Interviewer: An isoleucine on a helix of TusB, a Vibrionaceae protein, sits among the loops of our antibody Fv.

The target is: MLHTVTTSPFHTQSLQSCLRYISQDDEILLLQDAVFAGLRENIWSKIIKISGVKIYLLKEDLLARGIVDKVDESFEVIDYSGFVSLSVQHEAQMKWE

The starting design is: VH: QVQLQESGPGLVKPSETLSLTCTVSGFSESDALFHWVRQAPGKGLEWLGVITSDGITRYNTPFTSRLTISVDTSKNQFSLKLSSVTAADTAVYYCARDDEFGDIHWGQGTLVTVSS VL: EIVLTQSPDFQSVTPKEKVTITCRASQSVKYGLHWYQQKPDQSPKLLIKHRKERASGIPSRFSGSGSGTDFTLTINSLEAEDAATYYCQQHQAAPYTFGQGTKLEIK

Predicted complex (target, then binder):
Amino acid sequence: MLHTVTTSPFHTQSLQSCLRYISQDDEILLLQDAVFAGLRENIWSKIIKISGVKIYLLKEDLLARGIVDKVDESFEVIDYSGFVSLSVQHEAQMKWE
Amino acid sequence: QVQLQESGPGLVKPSETLSLTCTVSGFSESDALFHWVRQAPGKGLEWLGVITSDGITRYNTPFTSRLTISVDTSKNQFSLKLSSVTAADTAVYYCARDDEFGDIHWGQGTLVTVSS
Amino acid sequence: EIVLTQSPDFQSVTPKEKVTITCRASQSVKYGLHWYQQKPDQSPKLLIKHRKERASGIPSRFSGSGSGTDFTLTINSLEAEDAATYYCQQHQAAPYTFGQGTKLEIK
Repeated sequence: MLHTVTTSPFHTQSLQSCLRYISQDDEILLLQDAVFAGLRENIWSKIIKISGVKIYLLKEDLLARGIVDKVDESFEVIDYSGFVSLSVQHEAQMKWE
Repeated sequence: QVQLQESGPGLVKPSETLSLTCTVSGFSESDALFHWVRQAPGKGLEWLGVITSDGITRYNTPFTSRLTISVDTSKNQFSLKLSSVTAADTAVYYCARDDEFGDIHWGQGTLVTVSS
Repeated sequence: EIVLTQSPDFQSVTPKEKVTITCRASQSVKYGLHWYQQKPDQSPKLLIKHRKERASGIPSRFSGSGSGTDFTLTINSLEAEDAATYYCQQHQAAPYTFGQGTKLEIK
């Protein structure tokens, strides 16, 4: 299952709830303000790494916020065509907002 | 100020379960990582594992079958259980809190001796 | 598992001298390395976070550098209170690991 998260974990519990729900074969795509969770030395980037889940960040949302150079190197940055490909690879998708 | 204090029995018999609790006091407004680290007398530091506020855990490889870390957020406590202990598990046990600013606060440590 | 190897294991040092401690990782830890100081009968104290950032309250004589597999802790103008054991720790990937430690003593 592909999970998409659109809100900052500093303002909502959406990412926290997503991490509680997921199984080991699930993947997460961070969109919009959720991309702030993927920054270096951020507590949420540490929590994500501990969970062991595969996470992607949308490049377009990082660029719009001027933070693409601050992303933790452990995470994969994908563009919108990468998002489409990811959506095709999964039979189901869940949105967290 | 955030403060951490380890508590539990200082003596455990071989083959029994070592059980420790870390109590976190002070203000904590955000999620954190809670670590257990040990140090055998005269030896280096050994990371045992970590738990998130939500109960997501990761354990060091030698301990995956014997170690359980749990959290009780209502009491600001997290706990360690290490089963089937031997003399090799004799160490000072530390708890630590890894905060949102990248700072790490340590407890004072508690010596646990495994002896008949 | 990422093995961290510190060098030297032990060093006896004269006050005011420059001290260099190295940490080598068995595989890249990118920027994910901390340095700790531990004095006898005390808990470890964070010195340097994220390879080079001094933790709160740490004197400017402590500095860190490096990336990938090779990291260095430097103490410029050693003081007597710096006699301690120093550990590197990687936080790039669980399981987190520590180096074996470097003990500094004052001559």

What holds that isoleucine?

Designer: Every structure and binding outcome here is computed, not measured. Numbering runs sequentially along each chain, without an antibody scheme. The isoleucine, target I50, rests against heavy L33, heavy V50 and light Y96, while heavy R58 hydrogen-bonds to its backbone. Nearby, heavy D98 forms a salt bridge with target K46.

Interviewer: What's the likely effect of heavy E100Y?

Designer: Likely a large loss in binding. The CDR-H3 glutamate lies against target I43. The tyrosine mutant cannot be placed reliably, so no contacts explain the loss.

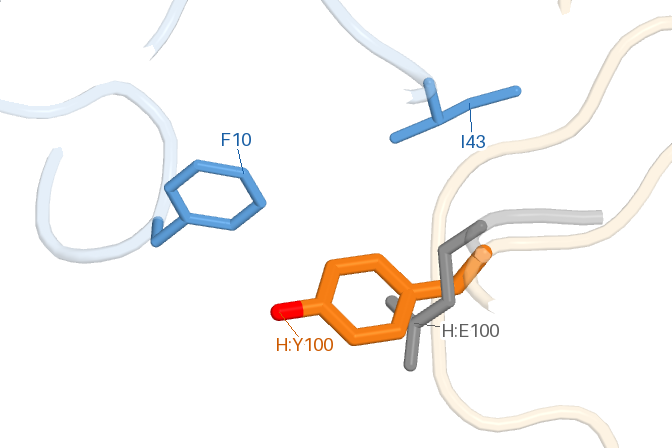
Heavy E100Y near target F10 and I43, with the old side chain gray, the new orange and target residues blue. Dashes in these pictures mark polar contacts in a single prediction; some don't hold up in repeat predictions, and the text doesn't count them.

Interviewer: Does light Q92K give the target a stronger partner?

Designer: No, a weaker one is predicted. In CDR-L3, glutamine grazes target K49 and S74, whereas lysine packs against S74. Light K49 gains a salt bridge to target E41, but heavy D54 loses its packing with target Q16. These contacts don't clearly explain the decline.

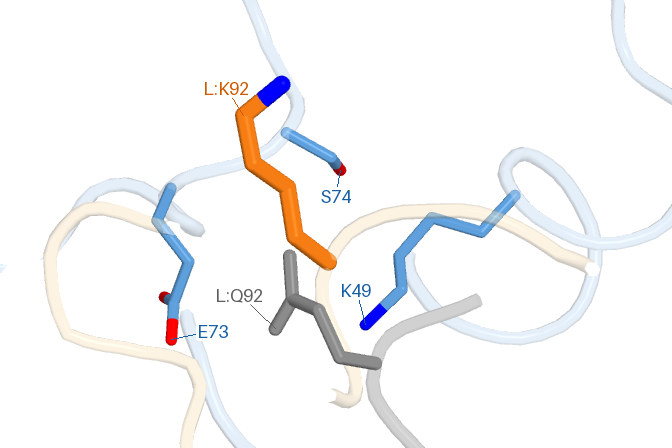
Light Q92K beside target K49, E73 and S74.

Interviewer: If built, would heavy D31I + light A94F beat the starting design?

Designer: Most likely, yes, and it becomes the incumbent. In CDR-H1, aspartate hardly reaches target I43, while isoleucine nestles against I43, W44 and I47. In CDR-L3, phenylalanine covers target K49 and I50, where alanine only brushed I50, although light Y96 loses its contact there. Covering more hydrophobic surface probably helps, but neither mutation can take the credit alone.

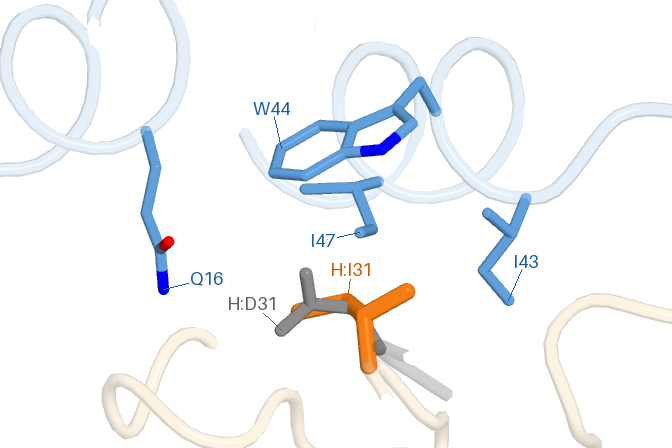
Heavy D31I with target I43, W44 and I47.

Interviewer: What should we expect from light G32N + light H91V?

Designer: Likely no real change, so the incumbent stays. Both original residues only skim target E41, and neither replacement makes a lasting contact.

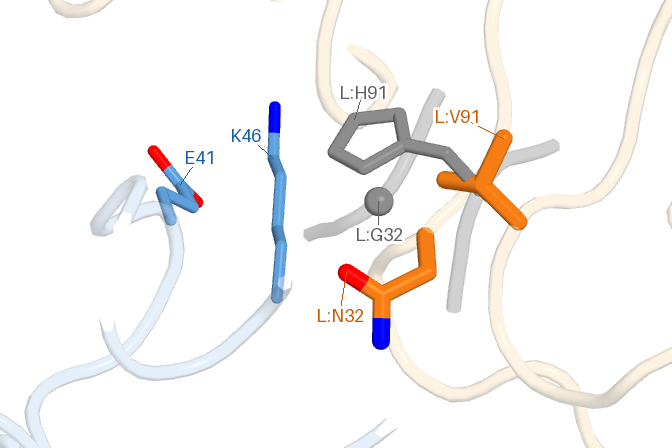
Light G32N + light H91V near target E41 and K46.

Interviewer: Could heavy S53N + light H50G make a stronger partner?

Designer: Yes, the prediction is stronger, and both carry forward. Heavy 53 has no stable target contact either way. Glycine in CDR-L2 gives up the histidine's packing and hydrogen bond with target E41, and light H91 now bonds to that glutamate. Removing one histidine may make room for the other, though the mutations aren't tested separately.

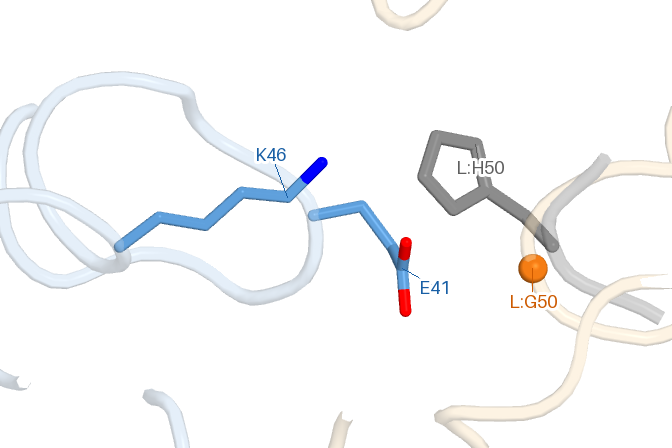
Light H50G near target E41 and K46.

Interviewer: Would light K30Y outdo that incumbent?

Designer: Most likely, yes, and it is kept. Both side chains lie against target E73 from CDR-L1. Light H91 adds packing with target E41, and light Q92 trades a hydrogen bond to target S74 for one from its backbone to target K49. The ring may help seat the neighboring loop.

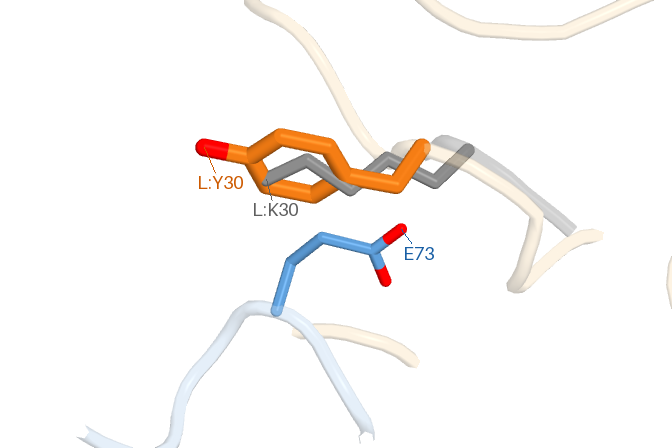
Light K30Y beside target E73.

Interviewer: What's the likely effect of heavy D99E + light Y31F?

Designer: Likely little difference, so neither is kept. Heavy 99 still only brushes target I43. Phenylalanine retains the tyrosine's contact with target R40 but loses E73. Heavy E100 gains packing against target F10 and I43, which may compensate.

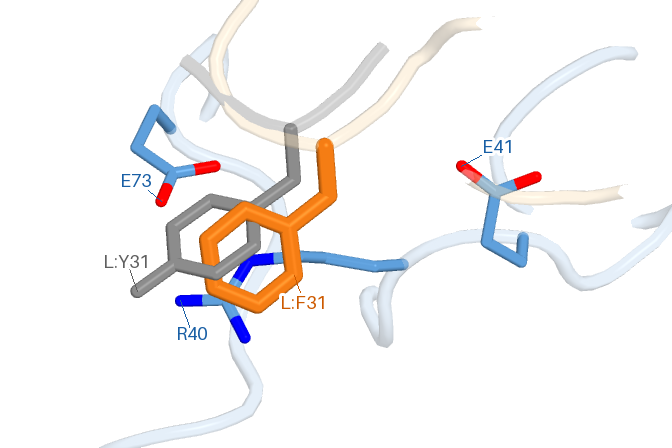
Light Y31F with target R40, E41 and E73.

Interviewer: Is heavy D54Q + light Y31D a stronger partner than the incumbent?

Designer: No, it is modelled as weaker. The CDR-H2 aspartate hydrogen-bonds to target Q16 and pairs with the positive R20, while neutral glutamine scarcely reaches either. Light D31 keeps target R40 but loses E73. The missing salt bridge is a plausible cause, though either mutation could contribute.

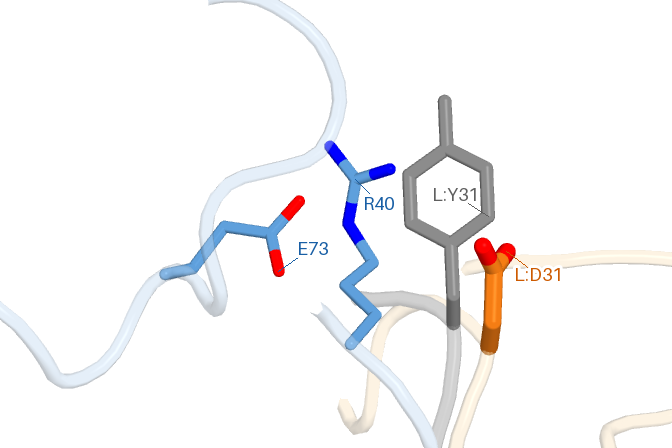
Light Y31D with target R40 and E73.

Interviewer: Would light R51A + light F94L beat the incumbent?

Designer: Probably not; they'd be even. Light 51 makes no steady contact before or after. Leucine loses the phenylalanine's packing with target K49 but holds I50, suggesting that a smaller hydrophobic residue can serve.

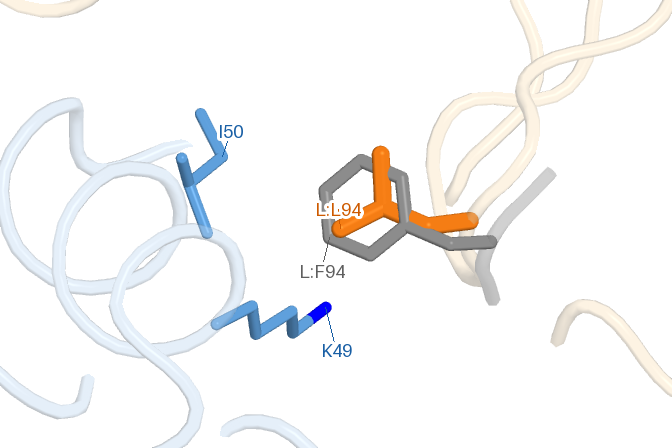
Light F94L beside target K49 and I50.

Interviewer: What does heavy L33K + light G32Y do?

Designer: Likely a large loss in binding. The CDR-H1 leucine sits among target I43, K46 and I50, and the glycine grazes E41. The mutant docks differently, with lysine against target V88 and tyrosine against Q93 and M94, bonding to the K95 backbone. Charge in the hydrophobic patch, bulk replacing glycine, or both may disfavor the original pose.

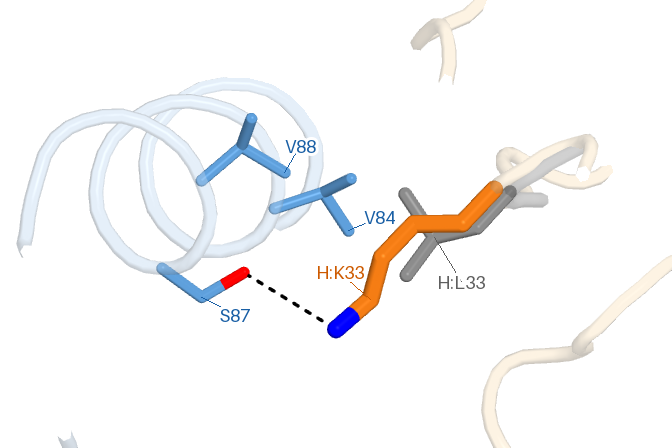
Heavy L33K, with the binders overlaid, near target V84, S87 and V88.

Interviewer: Does light H91L + light F94Q offer a stronger partner?

Designer: No, a weaker one is expected. Leucine cannot reproduce the histidine's hydrogen bond to target E41, and glutamine keeps target I50 but loses K49. Light Y31 gains hydrogen bonds to target K49 and D72, apparently not enough. Valine was tolerated at light 91 before the E41 bond appeared, so losing that bond may matter now, as may a polar group against I50.

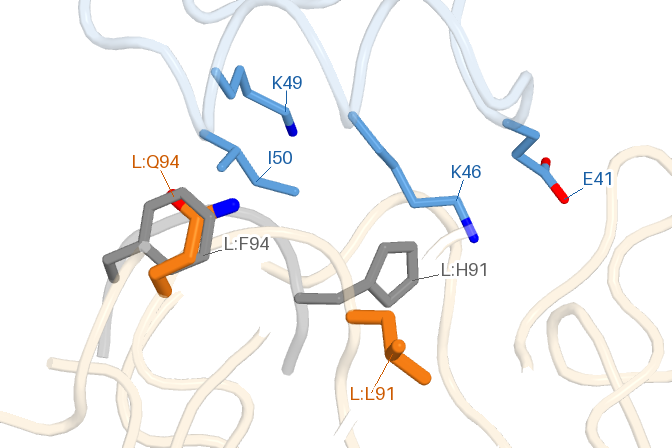
Light H91L + light F94Q with target E41, K46, K49 and I50.

Interviewer: Assuming heavy E100R + light Y31V were built, would it win?

Designer: Probably not; it would roughly tie. Arginine packs against target I43, which the incumbent's glutamate only grazes. Valine keeps target R40 and exchanges E73 for E41. A negative charge at heavy 100 therefore seems dispensable.

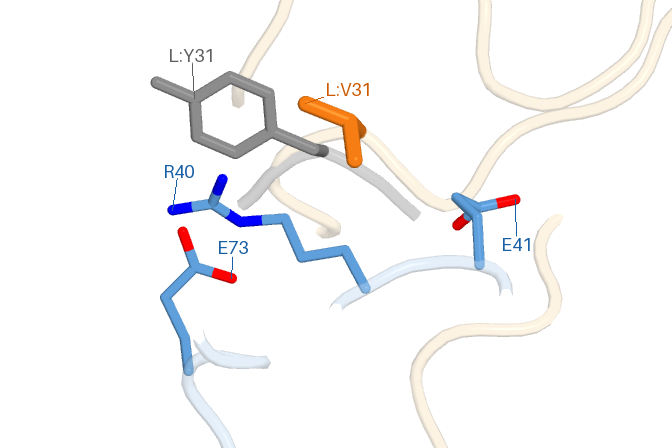
Light Y31V with target R40, E41 and E73.

Interviewer: What's the likely effect of heavy D98Y?

Designer: Likely no real change. The salt bridge to target K46 gives way to ring packing against I43 and K46, and light H91 gains a hydrogen bond to that lysine. These contacts may offset the lost charge pair.

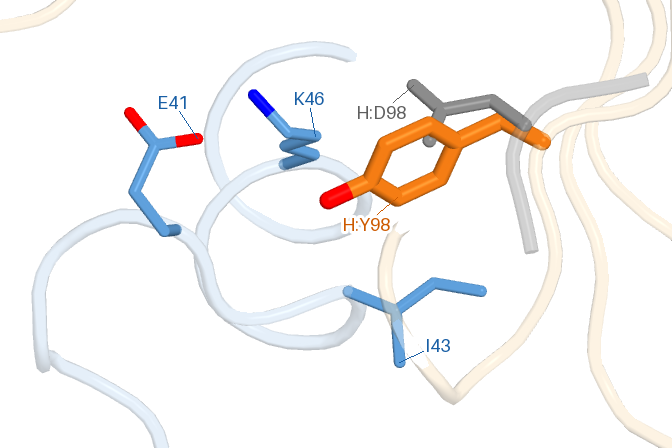
Heavy D98Y with target E41, I43 and K46.

Interviewer: Could heavy L33R + heavy E100G be a stronger partner?

Designer: No, a far weaker one is predicted, in a different pose. Arginine leaves the leucine's patch, bonding to target S87 and lying against V88, while glycine brushes target F83. A positive charge at heavy 33 again accompanies relocation, though again alongside another mutation.

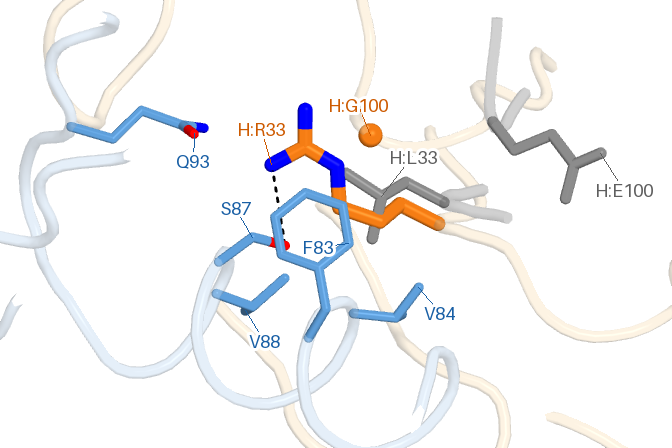
Heavy L33R + heavy E100G, with the binders overlaid, near target F83, S87 and V88.

Interviewer: Would heavy E100F beat the incumbent?

Designer: Probably not; it would fall far short. Glutamate's glancing contact with target I43 gives way to no dependable pose at all. Since tyrosine behaves likewise and arginine is tolerated in a pair, rigid aromatic bulk may be the problem.

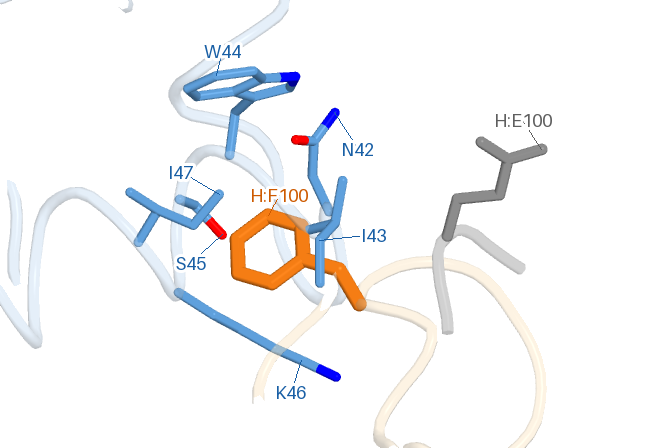
Heavy E100F overlaid on the earlier design's pose, near target I43, W44 and K46.

Interviewer: What should we expect from light Y31Q + light H34F?

Designer: Likely a loss in binding. Glutamine keeps target R40 but loses E73. Phenylalanine presses against target E41, which light H34 hardly touched, and light H91 loses both its bond and its packing there. The ring may displace that histidine, though the glutamine could also cost something.

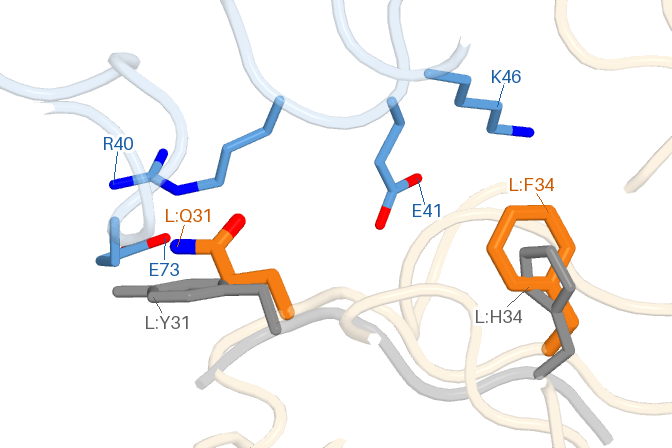
Light Y31Q + light H34F with target R40, E41 and E73.

Interviewer: Which design comes out best?

Designer: The one carrying heavy D31I + S53N and light K30Y + H50G + A94F. It is predicted to bind far better than the start, with a confidently modelled interface.

Its sequence is: VH: QVQLQESGPGLVKPSETLSLTCTVSGFSESIALFHWVRQAPGKGLEWLGVITNDGITRYNTPFTSRLTISVDTSKNQFSLKLSSVTAADTAVYYCARDDEFGDIHWGQGTLVTVSS VL: EIVLTQSPDFQSVTPKEKVTITCRASQSVYYGLHWYQQKPDQSPKLLIKGRKERASGIPSRFSGSGSGTDFTLTINSLEAEDAATYYCQQHQAFPYTFGQGTKLEIK

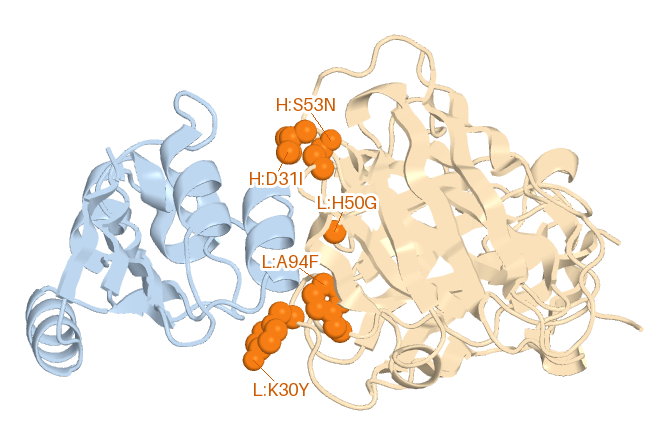
The whole final complex, with the target pale blue, the binder pale orange and side chains that differ from the start as orange spheres.

Interviewer: What does this target want from a binder?

Designer: The predictions favor hydrophobic cover over target I43, W44, I47 and I50, supplied by heavy I31, heavy L33 and phenylalanine or leucine at light 94. Heavy V50, T52, I56 and R58 complete the surround of target I50.

At the rim, they favor heavy D54 facing target Q16 and R20, light H91 with room to bond to target E41, and tyrosine at light 30 against target E73. Heavy 98 can meet target K46 with aspartate or tyrosine. Light 31 accepts tyrosine, phenylalanine or valine against target R40, while pairs containing aspartate or glutamine there fare worse.

They most clearly disfavor aromatic rings at heavy 100 and, on the evidence of paired mutations only, a positive charge at heavy 33.